# A nanobody against the N-terminal helix of a BolA-like protein

A tryptophan stands out from a helix near the N-terminus of our target, a eukaryotic BolA-like protein. Its indole offers both a broad face for packing and an NH for hydrogen bonding. A proline and two arginines share the helix, and a loop from later in the chain lies alongside.

Target sequence: MFHGPRQAWVEARLRERFTPTHLEVVNESHGPKENESHFFACIVSEEFEGKKALDRHRLVNAALQNPDGTLPFHALRIAAKTPAQWDADSRVPPAPRCAGGDK

Starting nanobody (VHH): QVQLVESGGGLVQPGGSLRLSCAASRSISSMFYVGWYRQAPGKERESVASHFIDGIIFYADSVKGRFTISRDNAKNTVYLQMNSLKPEDTAVYYCTTLPAGRPSQSWGQGTQVTVSS

The predicted pose of the binder on its target:
Amino acid sequence: MFHGPRQAWVEARLRERFTPTHLEVVNESHGPKENESHFFACIVSEEFEGKKALDRHRLVNAALQNPDGTLPFHALRIAAKTPAQWDADSRVPPAPRCAGGDK
Amino acid sequence: QVQLVESGGGLVQPGGSLRLSCAASRSISSMFYVGWYRQAPGKERESVASHFIDGIIFYADSVKGRFTISRDNAKNTVYLQMNSLKPEDTAVYYCTTLPAGRPSQSWGQGTQVTVSS
């Protein structure tokens, strides 16, 4: 199973920025996992208290952006919850399926 | 387009040391990260060490404490110092870079490291 440097970097940056009580980063690359092109991040943090979903997503993207606003990968899917929201519902959105069915 | 040329591989006895070098055709100071992967026969290529632009360094668990990645921006060169080498470190070692703001990773052609008595 591949665990690459971009995944490790994402984990480190999110831990530093949000001090999360729960953090899960998943490599969702459709092709070879070594491309590290797509990630899902589930972040549970008090930093999200009082913020709407769009603002939470903006904070997460800002933590991972280069100075020019680009990400060092193609796409990031985000689940950003407060600890209270996580205690009430700890389900994460399922990964998008690849073309060709449910396998 | 970044071209990468590795050197410094060779045959070494267990417990020995090697220093790998990777010369880049463009400035490495703007790379999001520079790093080393390795691939042993019959195995998947694995990340060994990475040095990110923001100062974060990652090492594979199997090499922590024995390998050190460094860079010399003035020489556009990335190094891997490999100490206390073991037979399981035998592999082709590849230098890699990822430019800032671009998702396209560049790879060298590789240098063979063989650890054998």

Numbering runs sequentially along each chain and follows no antibody scheme. Every structure and every effect on binding here is computed, and none is measured.

The tryptophan is target W9, and the starting binder surrounds it with F32 from CDR1 and F52, D54 and I56 from CDR2. Binder Y33, Y37, S47 and F52 gather around target P5, while CDR3 meets target R6 through L98 and Q105. Each step makes one or more changes to the template, meaning the best design so far.

## CDR1 and CDR3, between helix and loop

Step 1 makes Y33F + L98F in the binder, where Y33 rests on target P5 and L98 on target R6. The pair is predicted to impair binding, so the template stays as it is. F33 only grazes R6, F98 lies against R6 and target P72, and binder P103 loses its contact with target H74. The bulkier residue at 98 may displace CDR3, though this step cannot separate the two changes.

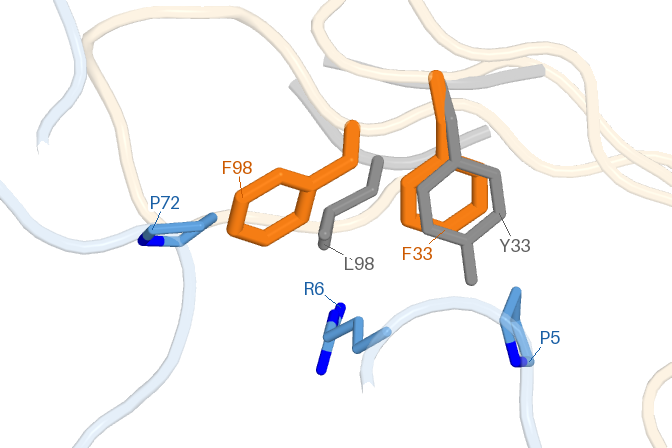
Y33F + L98F beside target P5, R6 and P72, with old side chains in gray, new ones in orange and target residues in blue. Dashes in these pictures mark polar contacts in a single prediction; the text follows the consensus of the predictions, so the two can differ.

Step 2 combines L98F + P103V, replacing the CDR3 residues that touch target R6 and H74, respectively. The modelled interaction gets weaker, and the pair is dropped. The binder cannot be placed reliably, so there are no contacts to tell us which change is responsible.

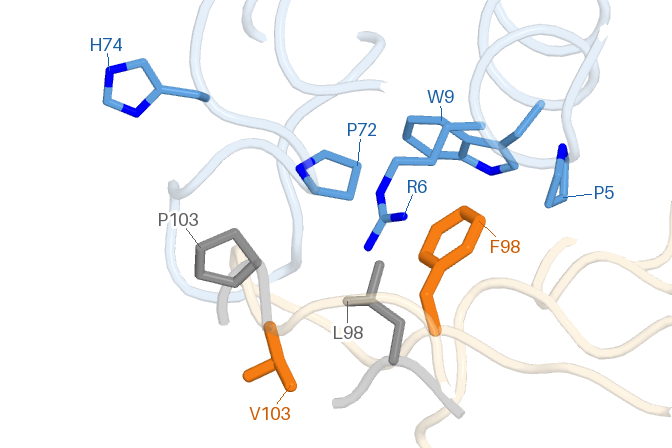
L98F + P103V with target P5, R6, W9, P72 and H74.

In step 3, F32L replaces a CDR1 ring that spans target W9 on the helix and P72 on the loop. This is expected to reduce affinity and is not kept. The pose becomes uncertain, but a reasonable inference is that leucine, though hydrophobic, lacks the reach and flat face to cover both residues.

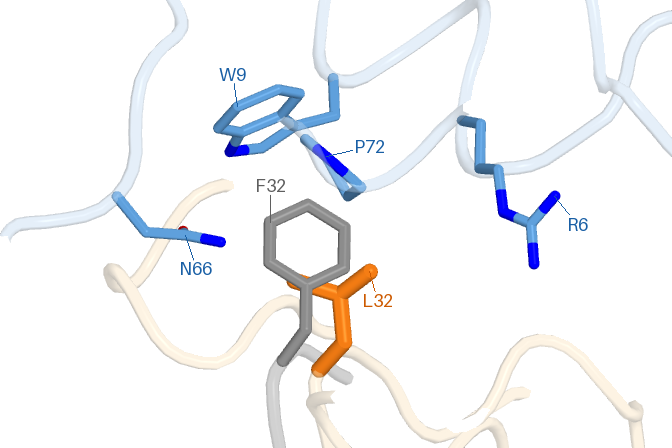
F32L among target R6, W9, N66 and P72.

Step 4 is P103G, at the CDR3 proline that leans on target H74. The change is predicted to be deleterious, and the template stands. No dependable pose emerges. Glycine removes the side chain and frees the backbone, and either effect could loosen the fit of CDR3.

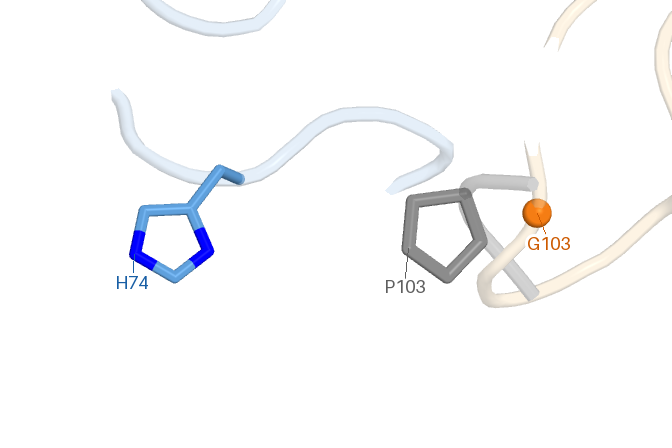
P103G next to target H74.

## Around the target's tryptophan

Step 5 makes F32L + D54S. Binder F32 touches target W9 and P72, while D54 hydrogen-bonds to W9 and forms a salt bridge with target R13. The modelled interaction gets much weaker, and neither change survives. The binding geometry is unresolved, but the penalty exceeds that of F32L alone, plausibly because neutral serine cannot replace the charge pairing with R13.

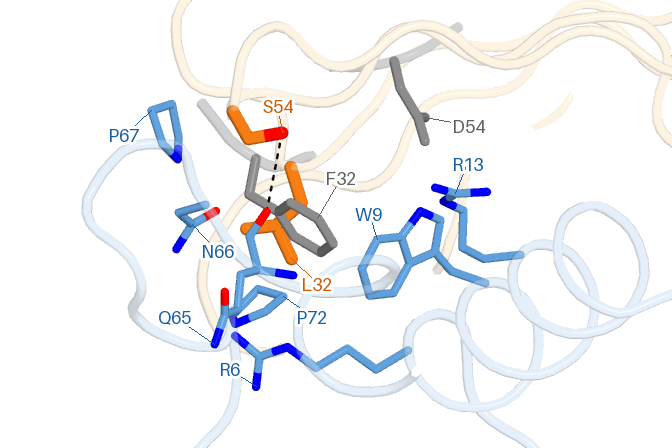
F32L + D54S with nearby target residues, including W9, R13 and P72.

Step 6 tries F32L + L98M, altering the ring against target W9 and P72 along with the leucine against target R6. Affinity is expected to fall sharply, so the pair is set aside. With no trustworthy pose, I can only suggest that flexible methionine supports CDR3 less well than leucine does, compounding the loss of the ring.

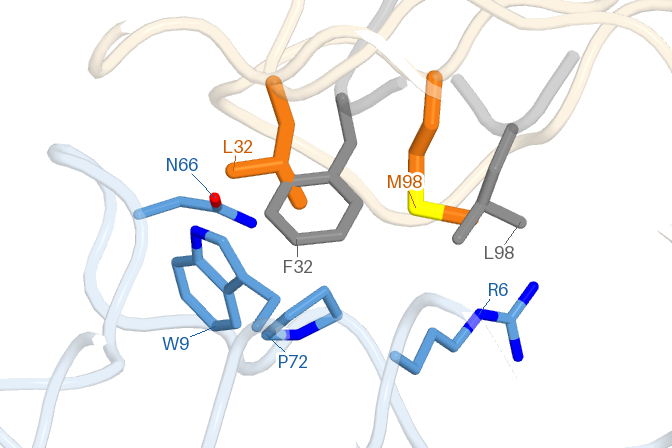
F32L + L98M near target R6, W9, N66 and P72.

Step 7, F52W, enlarges the CDR2 ring that sits on target P5 and W9, a helical turn apart. It is predicted to impair binding severely and is discarded. The complex has no well-defined arrangement, perhaps because a space that holds a phenyl ring is too tight for an indole.

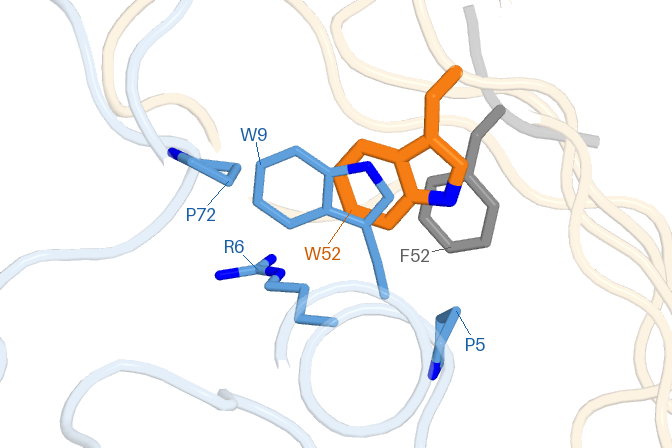
F52W with target P5, R6, W9 and P72.

In step 8 the changes are D54E + F58Y. Binder D54 makes the polar links to target W9 and R13, and F58 covers target A8. Together they are predicted to be deleterious, leaving the template unchanged. The new contacts cannot be read with confidence. Glutamate keeps the charge but may overshoot its partners, or the tyrosine hydroxyl may suit the nonpolar patch poorly.

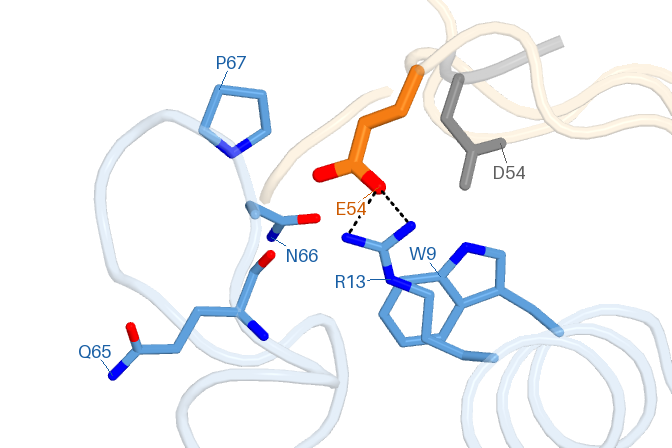
D54E with target W9, R13, Q65, N66 and P67.

Step 9 puts F52P at the binder position covering target P5 and W9. A large loss of affinity is expected, and phenylalanine stays. The prediction settles on no clear pose. Proline gives up the aromatic surface and a backbone NH, so it could disturb both the packing and the shape of CDR2.

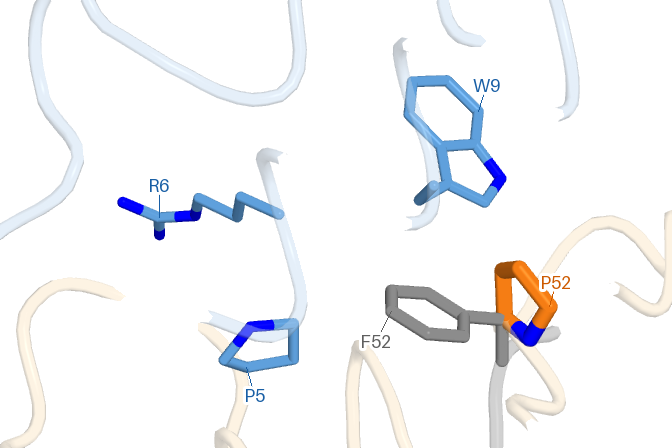
F52P opposite target P5, R6 and W9.

Step 10 makes F52S + L98F, exchanging the ring on target P5 and W9 and the leucine on target R6. The modelled interaction weakens, and both changes are dropped. The placement is again doubtful, though serine probably leaves the helix poorly covered. Nothing in the contacts explains why this pair costs less than F52W or F52P.

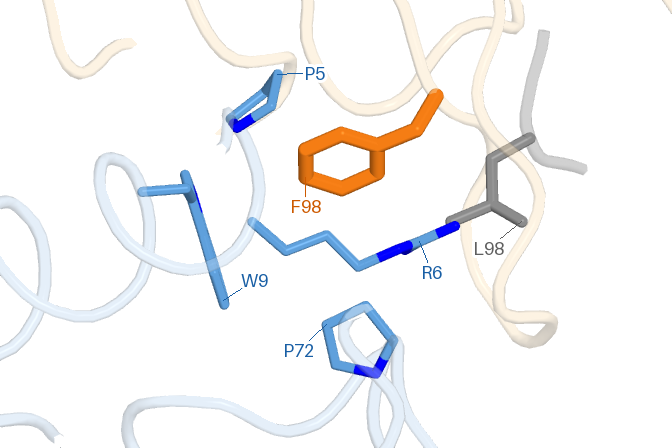
L98F with target P5, R6, W9 and P72.

Step 11 is F32A, at the binder's bridge between target W9 and P72. This is predicted to be strongly deleterious and is not retained. There is no reliable pose to inspect, but the trend is informative: phenylalanine fares better than leucine, and leucine better than alanine. The position seems to need enough side chain to fill the gap between helix and loop.

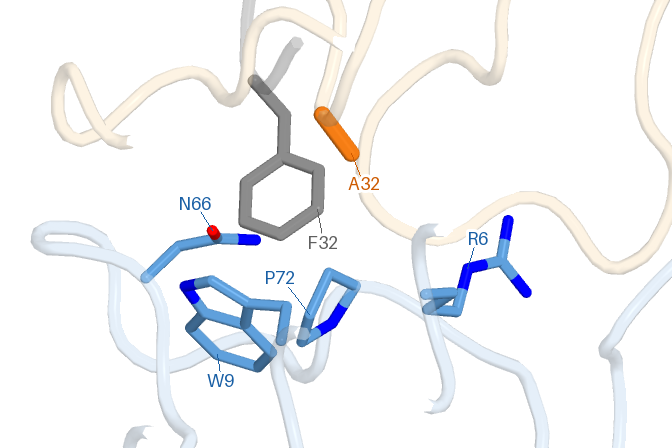
F32A amid target R6, W9, N66 and P72.

## Along the face of the helix

Step 12 pairs Y33F + I56M. Binder Y33 touches target P5, and I56 lies against target W9 and R13. The pair is predicted to improve binding and becomes the template. F33 contacts target P5 and R6, M56 stretches across target A8, W9 and A12, and the backbone of binder P103 gains a hydrogen bond to R6.

The two alanines leave a shallow nonpolar patch beside the indole, which an unbranched methionine may follow better than isoleucine can. Losing the hydroxyl at 33 may also let that ring settle against the helix. Neither change is tested alone, so the credit belongs to the pair.

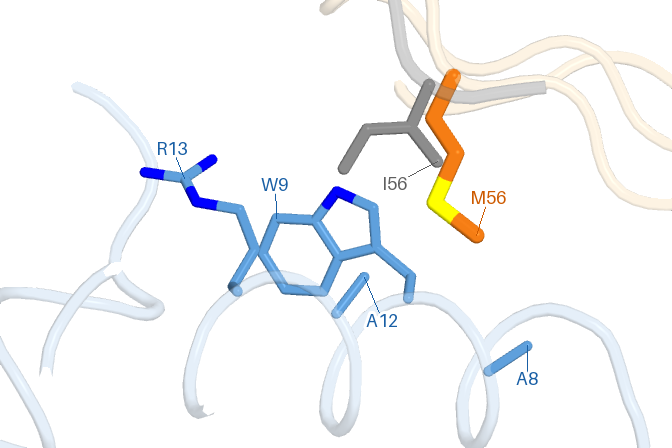
I56M alongside target A8, W9, A12 and R13.

Step 13 applies F32Y + F58L to this new template, in which F32 touches target W9 and P72, and F58 touches target G4, P5 and A8. The combination is predicted to be roughly neutral and is not carried forward. Y32 leaves W9 for the target loop, contacting N66, T70 and P72 and hydrogen-bonding to T70. Meanwhile L58 meets target A8 and W9, and binder F52 picks up target R6. Gains and losses may simply cancel, and the result fits the idea that position 32 prefers an aromatic ring.

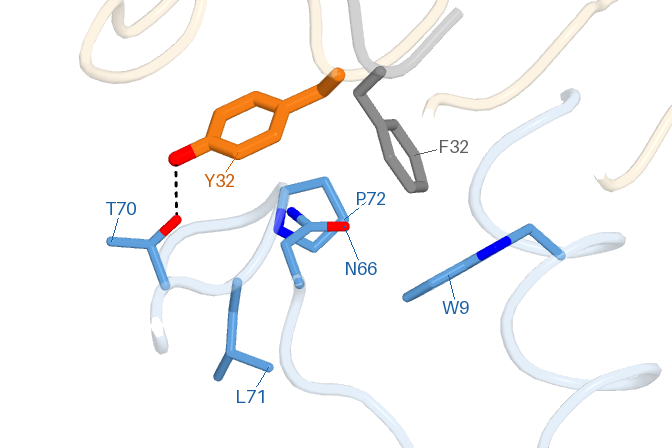
F32Y with target W9, N66, T70, L71 and P72.

## CDR3 and target R6

Step 14 makes L98F alone, where the template's leucine now touches both target R6 and P72. The change is expected to reduce affinity, so leucine remains. F98 reaches the same two residues, but the hydrogen bond from the backbone of binder P103 to R6 disappears. As in step 1, a ring at 98 coincides with a lost contact at 103, suggesting that the extra bulk shifts CDR3.

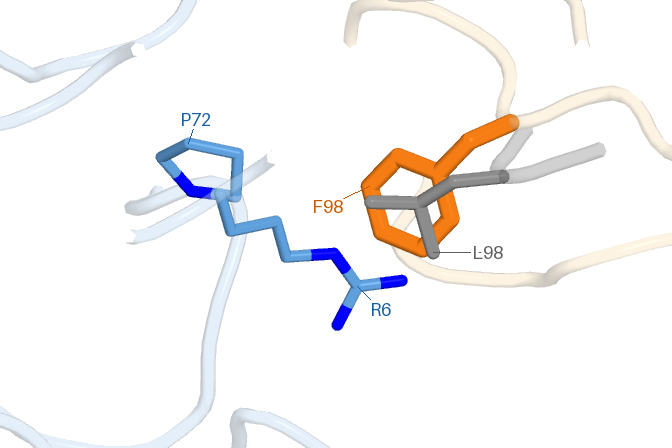
L98F against target R6 and P72.

Step 15, L98R, puts a charge in place of that same leucine on target R6 and P72. The modelled interaction gets far weaker, and the template is kept. No credible pose is found, but repulsion is a likely cause, since the new arginine would sit close to the target's own.

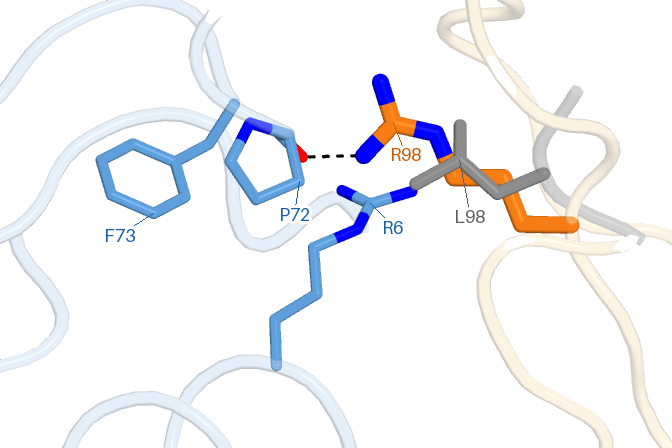
L98R near target R6, P72 and F73.

Step 16 is P103V, at the proline whose ring touches target H74 and whose backbone hydrogen-bonds to target R6. This is expected to enhance affinity, and it joins the template. V103 preserves the hydrogen bond and moves its side-chain contact to target F73. Valine may find a better hydrophobic partner there while still restraining the backbone, neither of which glycine could do. Step 2 also contains P103V, but with L98F and on the starting template, so either difference could mask its benefit there.

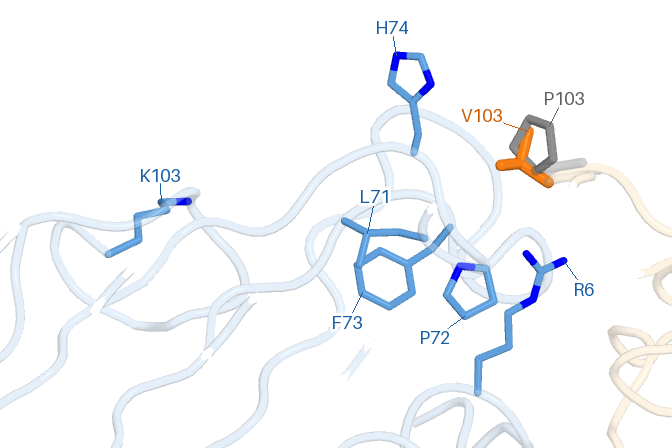
P103V with target residues including R6, L71, P72, F73 and H74.

## The interface as a whole

The best design of the run carries Y33F + I56M + P103V: QVQLVESGGGLVQPGGSLRLSCAASRSISSMFFVGWYRQAPGKERESVASHFIDGMIFYADSVKGRFTISRDNAKNTVYLQMNSLKPEDTAVYYCTTLPAGRVSQSWGQGTQVTVSS

Its predicted binding is far better than that of the starting nanobody, although confidence in the modelled interface is only moderate.

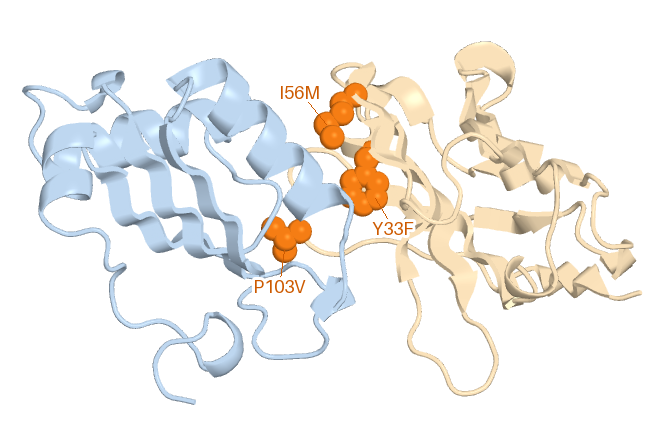
The whole final complex, with the target in pale blue, the binder in pale orange and the side chains changed by Y33F + I56M + P103V as orange spheres.

The predictions favor a binder that covers the target helix with aromatic rings: F32 between target W9 and P72, F52 across P5 and W9, and F33, Y37 and F58 around P5. Methionine at binder 56, introduced together with F33, extends that cover over target A8 and A12. The accompanying polar contacts run from binder D54 to target W9 and R13, from binder Q105 and the backbone at 103 to target R6, and from framework R45 to target E34. In CDR3, the preferred side chains are modest and aliphatic, with leucine at 98 against target R6 and P72 and valine at 103 against target F73.

The same predictions argue against shrinking binder 32, replacing F52 with a larger or smaller residue, putting phenylalanine or a positive charge at 98, or using glycine at 103. Aspartate looks the safest choice at 54, though its replacements are only tried alongside other changes.